The starting design is an antibody Fv modelled against an ATP-binding protein from Microbacterium, or possibly one domain of it.

Target sequence: MEIRIGIANTGRELNFETSESAETVRASVAKALDASASHVSFADSKGNSYIVPTASLAYVELGTEEARRIGFVG

Starting design: VH: QVQLVQSGAEVKKPGASVKVSCKASGYTFTRSAINWVRQAPRQGLEWMGMILPSLDLARYAQKFKDRVTMTRDTSTSTVYMELSSLRSEDTAVYYCARYGKDPRTGKMKAYWGQGTLVTVSS VL: DIVMTQTPLSLSVTPGQPASISCRSSESLLWIDDDNLLYWYLHKPGQPPQLLIYLASDRASGVPDRFSGSGSGTDFTLKISRVEAEDVGVYYCMQSNGSSWTFGGGTKVEIK

Predicted starting complex, target first:
């Protein structure tokens, strides 16, 4: 599943494949925000970690155009 | 053109609540956090919190955590900040703000609402 | 929270002369790719804050080149090479390398 993470104050977008579900990712972000954590961590399907300051997080998008195209073909 | 348009000035009594709206236009609403910043008279800028419309999640500054709620309505591209149990020291101009890339220059720009004056007086 | 300490509290500057404002953070603002999550704002009376510098040294869209930012880690400087009348206001540094935005206390710049 593709994940896109917007970094507000930099104009950057992180884009990679994740094996985590949309629910798991949302819960991870919610937990970091509730705990006043300084950073939130995201993992790709290869096990790499991406560490983002919570104050700079702009958006998290899961389930992309690619998922729609697969359903369209199918 | 990106715009953040806020609701008008309000006068409140101590102990009341205020809800300020911030209507966004000119960009994809879910692709930006909205931050709330206030400035009391003769004071500096103070961050109150932020909302992530993409996830419908908010984060509040510790000072305001017990009294502030931030919500969004994707159908109207509007965020709301509600501050309860108002005190005289809550008299301030309240701003909503976001960052975005200016397509003309490729550089970052900050987009701020016009500000909402909230006056708390007996 | 990361504490931002800004000096001086005020400047009175003859038009055309340079100005320099210092900002120190209680923690490093260095993130990835040598980016420092440090920002400079100008707040003029009656207007919303205006972003001047992002990532410590990059000028925001529409900002004149007389404004420059420098520094890394915990120590940062905003310089105005020649102060103009339109530069009057309160300058704030701000960081986003933690759990919250935090602003410095502000530096009021006036024309003498």
């Amino acid at each position: 599943m593709e994940i896109r993470i917007g970094i507000a104050n930099t104009g950057r977008e992180l884009n990679f494949e994740t094996s985590e579900s949309a629910e798991t990712v949302r819960a991870s972000v919610a937990k970091a925000l509730d705990a006043s954590a300084s950073h939130v961590s995201f993992a790709d399907s290869k096990g790499n970690s991406y560490i983002v300051p919570t104050a700079s997080l702009a958006y998290v998008e899961l389930g992309t155009e690619e998922a729609r195209r697969i359903g369209f073909v199918g | 053109q990106v715009q953040l348009v806020q609701s008008g000035a309000e006068v409140k009594k101590p102990g009341a609540s205020v809800k300020v709206s911030c209507k966004a236009s000119g960009y994809t609403f879910t692709r930006s956090a909205i931050n709330w910043v206030r400035q009391a008279p003769r004071q500096g800028l103070e961050w109150m919190g932020m909302i992530l419309p993409s996830l419908d999640l908010a984060r509040y500054a510790q000072k305001f955590k017990d009294r502030v709620t931030m919500t969004r309505d994707t159908s109207t591209s509007t965020v709301y900040m509600e501050l309860s149990s108002l005190r005289s020291e809550d008299t301030a101009v309240y701003y909503c703000a976001r960052y975005g890339k200016d397509p003309r220059t490729g550089k970052m720009k900050a987009y701020w609402g016009q500000g909402t004056l909230v006056t708390v007086s007996s | 929270d990361i504490v931002m300490t800004q000096t001086p509290l005020s400047l009175s500057v003859t038009p055309g002369q340079p100005a320099s404002i210092s900002c120190r953070s209680s923690e490093s603002l260095l993130w990835i790719d040598d980016d420092n999550l440090l920002y400079w704002y100008l707040h003029k009376p009656g207007q919303p804050p205006q972003l001047l510098i992002y990532l410590a040294s990059d000028r925001a869209s529409g900002v004149p080149d007389r404004f420059s930012g420098s520094g890394s880690g915990t120590d940062f400087t905003l310089k105005i090479s020649r102060v103009e009348a339109e530069d009057v206001g309160v300058y704030y540094c701000m960081q986003s390398n933690g759990s919250s935005w935090t602003f410095g206390g502000g530096t009021k710049v006036e024309i003498k």

All structures here are predictions, and every effect on binding is computed from them rather than measured. Numbering is sequential along each chain, and binder residues are labelled heavy or light.

Heavy CDR-H1 lies along the target strand from A58 to E61, while CDR-H2 reaches the helix bearing R26, V29, A30 and L33. CDR-H3 and light CDR-L1 meet the target loop from A8 to R12, and CDR-L3 sits against target A55 and S56. Each design adds substitutions to the template, meaning the best design so far.

## Design 1: heavy R31K/L52W

Heavy R31 in CDR-H1 rests against target Y59 and E61, forming a salt bridge with the latter. Heavy L52 in CDR-H2 touches target L57 and A58. Once R31K/L52W is made, the binder is predicted to grip more loosely than the template.

Lysine keeps the salt bridge but loses the packing against E61. Tryptophan adds target L33 and a hydrogen bond to the target L57 backbone. Added contacts evidently need not help, though either substitution could be responsible.

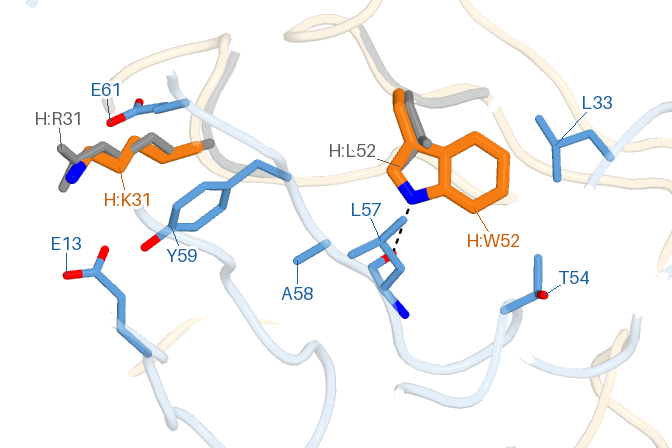
Heavy R31K/L52W near target L33, L57, A58, Y59 and E61, with old side chains gray, new ones orange and target residues blue. These views use one predicted model apiece and draw its polar contacts as dashes; some don't hold up in repeat predictions, and the text doesn't count them.

## Design 2: heavy L55M/L57I

In CDR-H2, heavy L55 contacts target R26, V29 and V60, and heavy L57 covers target R26, V29, A30 and L33. The computed verdict on L55M/L57I is an impaired binder.

Methionine keeps its neighbours but loses a backbone hydrogen bond to R26, while isoleucine lets go of R26 and V29. Leucine's shape probably suits this helix better at one or both positions.

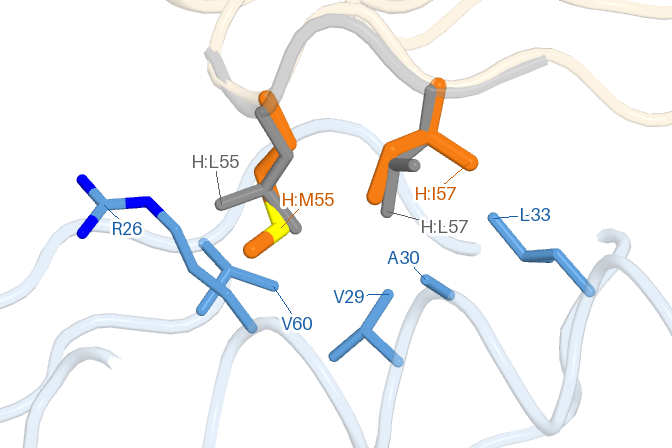
Heavy L55M/L57I with target R26, V29, A30, L33 and V60.

## Design 3: heavy T30V

Heavy T30 in CDR-H1 only grazes target Y59 and E61. In the T30V mutant, predicted binding is preserved.

Valine brushes Y59 alone, suggesting that the threonine hydroxyl contributes little at this rim position. The template stays as it is.

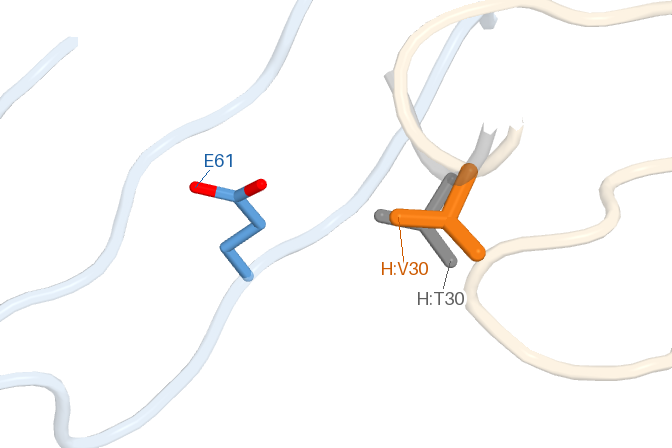
Heavy T30V beside target E61.

## Design 4: heavy M108F, light G98S

Heavy M108 in CDR-H3 lies against target T10 and G11, and light G98 in CDR-L3 shares a backbone hydrogen bond with target A55. The change is modelled as neutral for binding and is not kept.

Phenylalanine covers the same residues, and serine adds backbone bonding to target T54. Light L37 and S96 lose their packing against target P53 and A55, respectively, which may offset the gain.

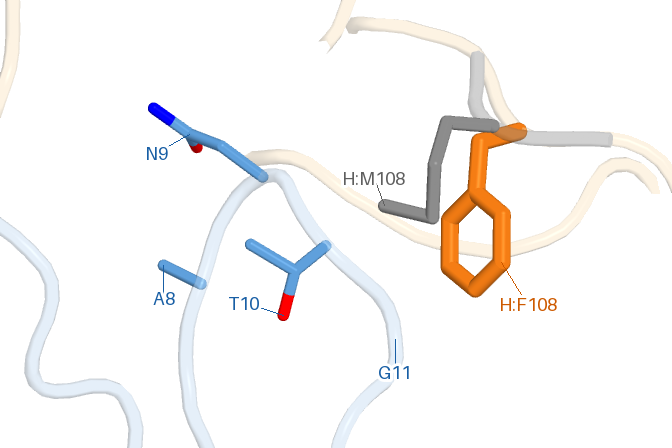
Heavy M108F with target A8, N9, T10 and G11.

## Design 5: heavy R31Q, light Y54T

Heavy R31 pairs with target E61, while the framework residue light Y54 hardly reaches target N9. With both substitutions, predicted binding comes out weaker than the template's.

Glutamine retains target Y59 but cannot form the salt bridge. Threonine gains a hydrogen bond to the N9 backbone as light Y39 loses its own. The missing charge is a plausible cause, though it is not isolated here.

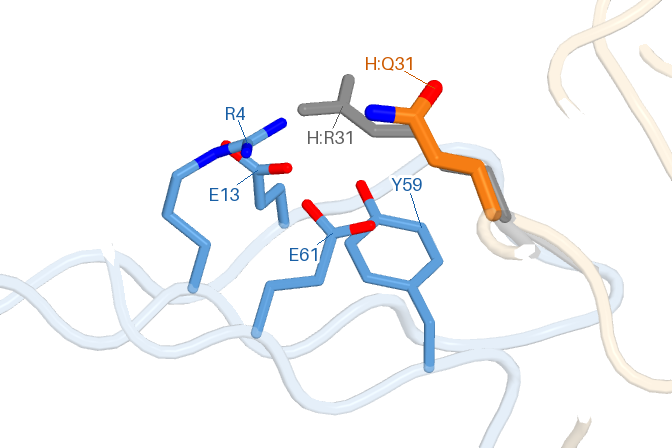
Heavy R31Q with target R4, E13, Y59 and E61.

## Design 6: heavy A33L

Heavy A33 in CDR-H1 bonds backbone to backbone with target A58. Once A33L is made, the binder is expected to hold the target more loosely than the template does.

Leucine keeps that bond and adds packing against A58, so the contacts do not explain the loss. There may be too little room for a bulky side chain.

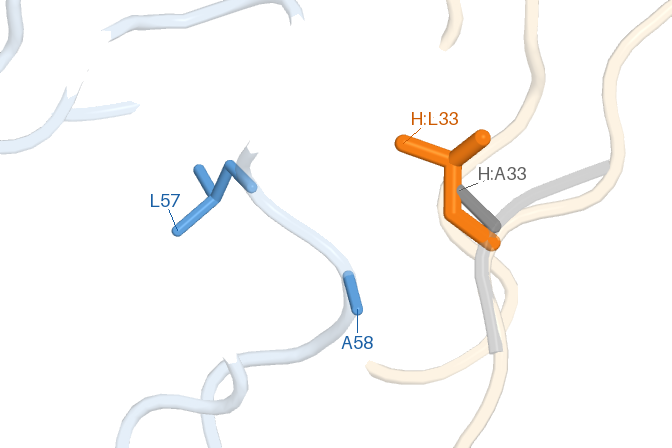
Heavy A33L beside target L57 and A58.

## Design 7: heavy R31N

Besides contacting target Y59 and E61, heavy R31 sits near the like charge of target R4. The predicted verdict on R31N is an impaired binder.

Asparagine keeps only Y59. Since this substitution stands alone, it suggests that reaching and pairing with E61 is worth more than relieving any repulsion from R4.

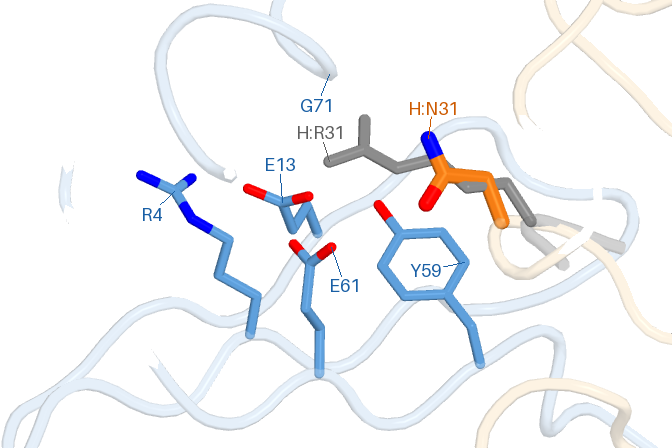
Heavy R31N with target R4, Y59 and E61.

## Design 8: heavy A33S/L52I

Heavy A33 holds the backbone of target A58, and heavy L52 leans on target L57 and A58. In the A33S/L52I mutant, computed binding is enhanced, and this becomes the template.

Serine keeps the backbone bond and nestles against A58, while isoleucine retains only target L57. Heavy M50 gains contact with target A55 as light S96 loses it, and heavy M108 reaches target N9. These modest changes in shape may let the heavy chain seat better, but neither can be credited alone.

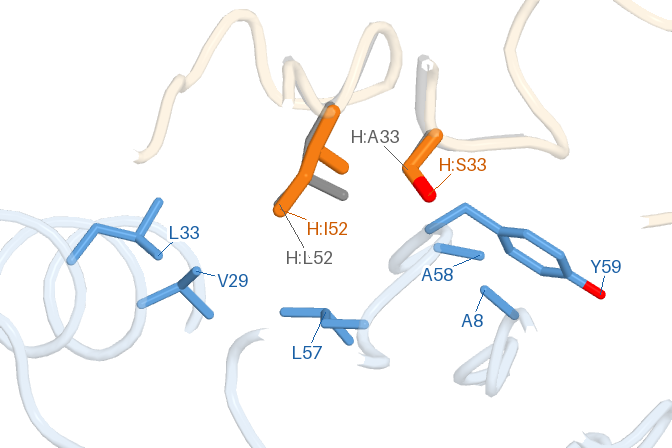
Heavy A33S/L52I with target L33, L57, A58 and Y59.

## Design 9: heavy R31T, light W101Y

Heavy R31 still pairs with target E61, and light W101 in CDR-L3 hydrogen-bonds to the target A55 backbone. The change is predicted to be strongly destabilizing for binding.

Threonine loses the salt bridge and merely skims target Y59, G71 and F72. Tyrosine bonds to target N9 and A55, but light Y39 loses its bond to N9, and heavy S54 comes away from Y59. Losing arginine probably matters again, although the tyrosine may share the blame.

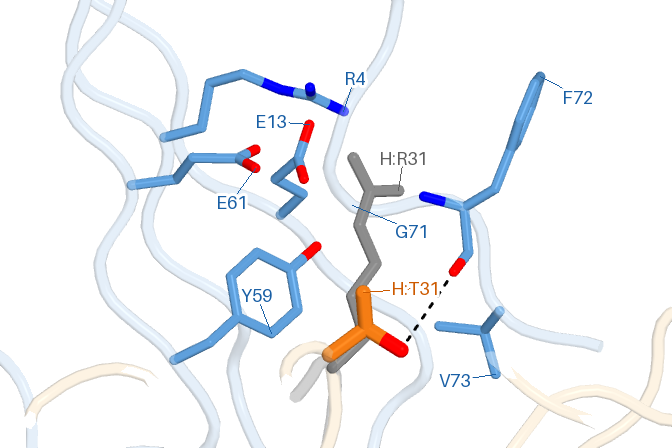
Heavy R31T with target Y59, E61, G71 and F72.

## Design 10: light W31Y

Light W31 in CDR-L1 covers target I7, V52 and P53 and hydrogen-bonds to the target I51 backbone. With W31Y, modelled binding comes out stronger than the template's, and the substitution is carried forward.

Tyrosine keeps the bond and the contacts with I7 and P53, trading packing against V52 for I51. Light D33 also settles against target R12. A smaller ring that still donates a hydrogen bond may fit this hydrophobic patch better.

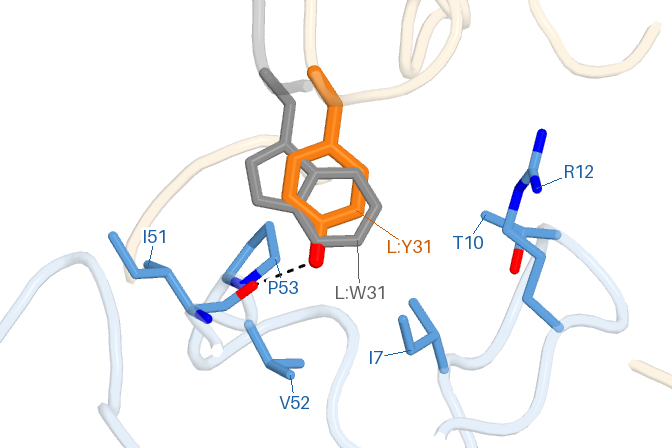
Light W31Y with target I7, R12, I51, V52 and P53.

## Design 11: light N97H

Light N97 in CDR-L3 makes only glancing contact with target H39 and P53. Once N97H is made, the binder is predicted to grip about as tightly as the template, which is retained.

Histidine also brushes target S38, while light G98 loses a backbone bond to target T54 that the current template has. The side chain seems too peripheral to matter much.

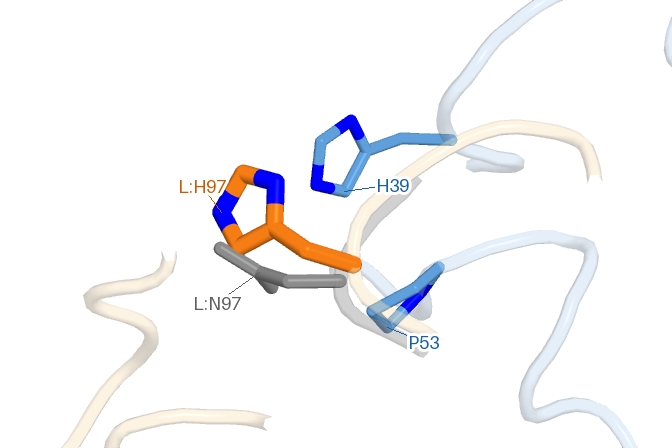
Light N97H near target H39 and P53.

## Design 12: heavy M108Q, light W101V

In the current template, heavy M108 contacts target N9 and G11, and light W101 only grazes target N9 and A55. The computed verdict is an improved binder, and both substitutions enter the template.

Glutamine keeps N9 alone, and valine just brushes A55. No new contact explains the gain. A polar side chain may suit this loop, or removing a bulky ring may ease the fit, but the effects cannot be separated.

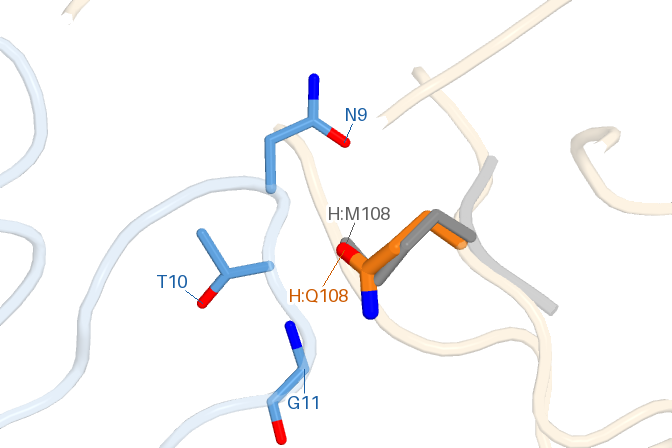
Heavy M108Q with target N9, T10 and G11.

## Design 13: heavy Y99E, light N97P

Heavy Y99 in CDR-H3 rests against target N9, while light N97 lies at the fringe of target H39 and P53. In this mutant, predicted binding is greatly diminished.

Glutamate scarcely reaches N9, and proline stays peripheral. Heavy R59 and light S96 lose hydrogen bonds to target S36 and S56, respectively, and light Y31 leaves target I7. An unpaired charge, a proline that distorts CDR-L3, or both could cause such scattered losses.

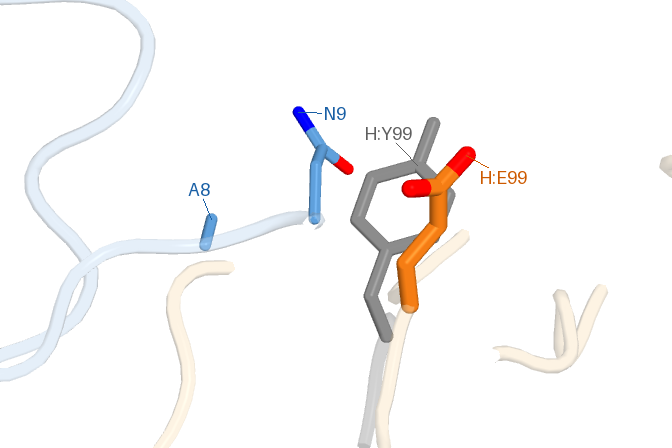
Heavy Y99E beside target A8 and N9.

## Design 14: light Y39N

Light Y39 in CDR-L1 presses against target N9 and hydrogen-bonds to its backbone. Y39N is computed to be neutral for binding and is not adopted.

The shorter asparagine gives up both interactions, while light Y31 gains target V52. Either that compensates, or the tyrosine contributes less than its contacts suggest.

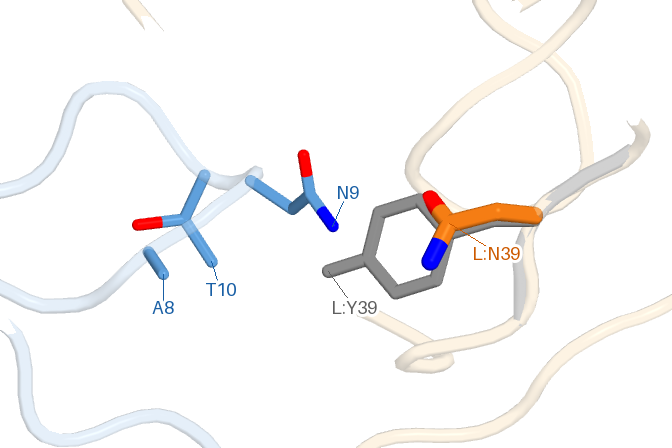
Light Y39N with target A8, N9 and T10.

## Design 15: heavy Y99Q, light G98Y

Heavy Y99 touches target N9, and light G98 forms backbone hydrogen bonds with target T54 and A55. With both substitutions, predicted binding comes out about equal to the template's, so neither is kept.

Glutamine contacts N9 and bonds to its backbone, while heavy Q108 loses contact there. Tyrosine preserves glycine's backbone bonds and adds target S38 and H39. Gains and losses may cancel, and heavy position 99 apparently can do without a ring in this combination.

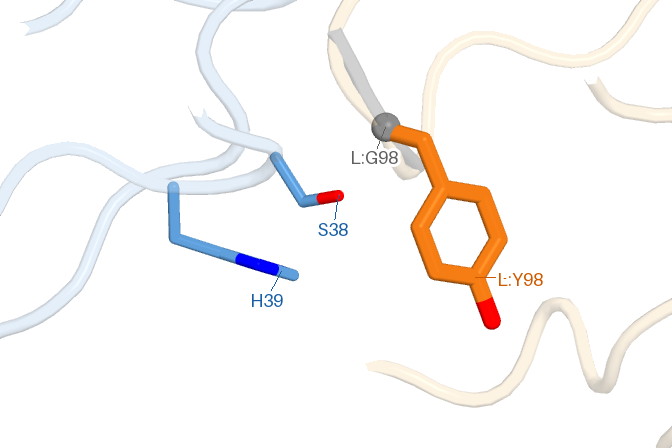
Light G98Y beside target S38 and H39.

## The final design

The best overall is design 12, carrying heavy A33S/L52I/M108Q and light W31Y/W101V. It is predicted to bind far better than the starting design, and its interface is modelled with confidence.

Final sequence: VH: QVQLVQSGAEVKKPGASVKVSCKASGYTFTRSSINWVRQAPRQGLEWMGMIIPSLDLARYAQKFKDRVTMTRDTSTSTVYMELSSLRSEDTAVYYCARYGKDPRTGKQKAYWGQGTLVTVSS VL: DIVMTQTPLSLSVTPGQPASISCRSSESLLYIDDDNLLYWYLHKPGQPPQLLIYLASDRASGVPDRFSGSGSGTDFTLKISRVEAEDVGVYYCMQSNGSSVTFGGGTKVEIK

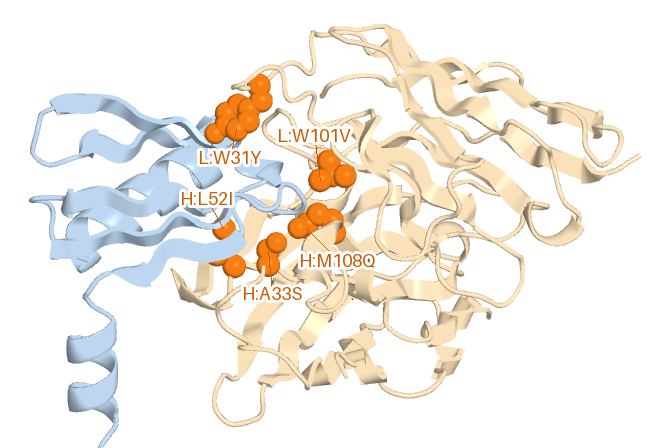
The final complex, with the target pale blue, the binder pale orange and side chains that differ from the start as orange spheres.

## What this target wants

On the heavy chain, the predictions favor arginine at 31 to pair with target E61, and leucines at 55 and 57 against the target helix. Beside target L57 and A58, they favor a small serine at heavy 33 together with isoleucine at heavy 52.

On the light chain, they favor tyrosine at 31 over target I7, I51 and P53, and valine at 101 in combination with heavy Q108. The best model also keeps salt bridges from light D33 and D35 to target R12, though neither position is varied. Light 98 bonds through its backbone and appears tolerant of different side chains.

The predictions argue against neutral replacements for heavy R31 and against leucine at heavy 33. They also disfavor heavy R31K/L52W, heavy L55M/L57I and especially heavy Y99E with light N97P, each judged only as a pair. Extra contacts alone are a poor guide to predicted binding on this surface.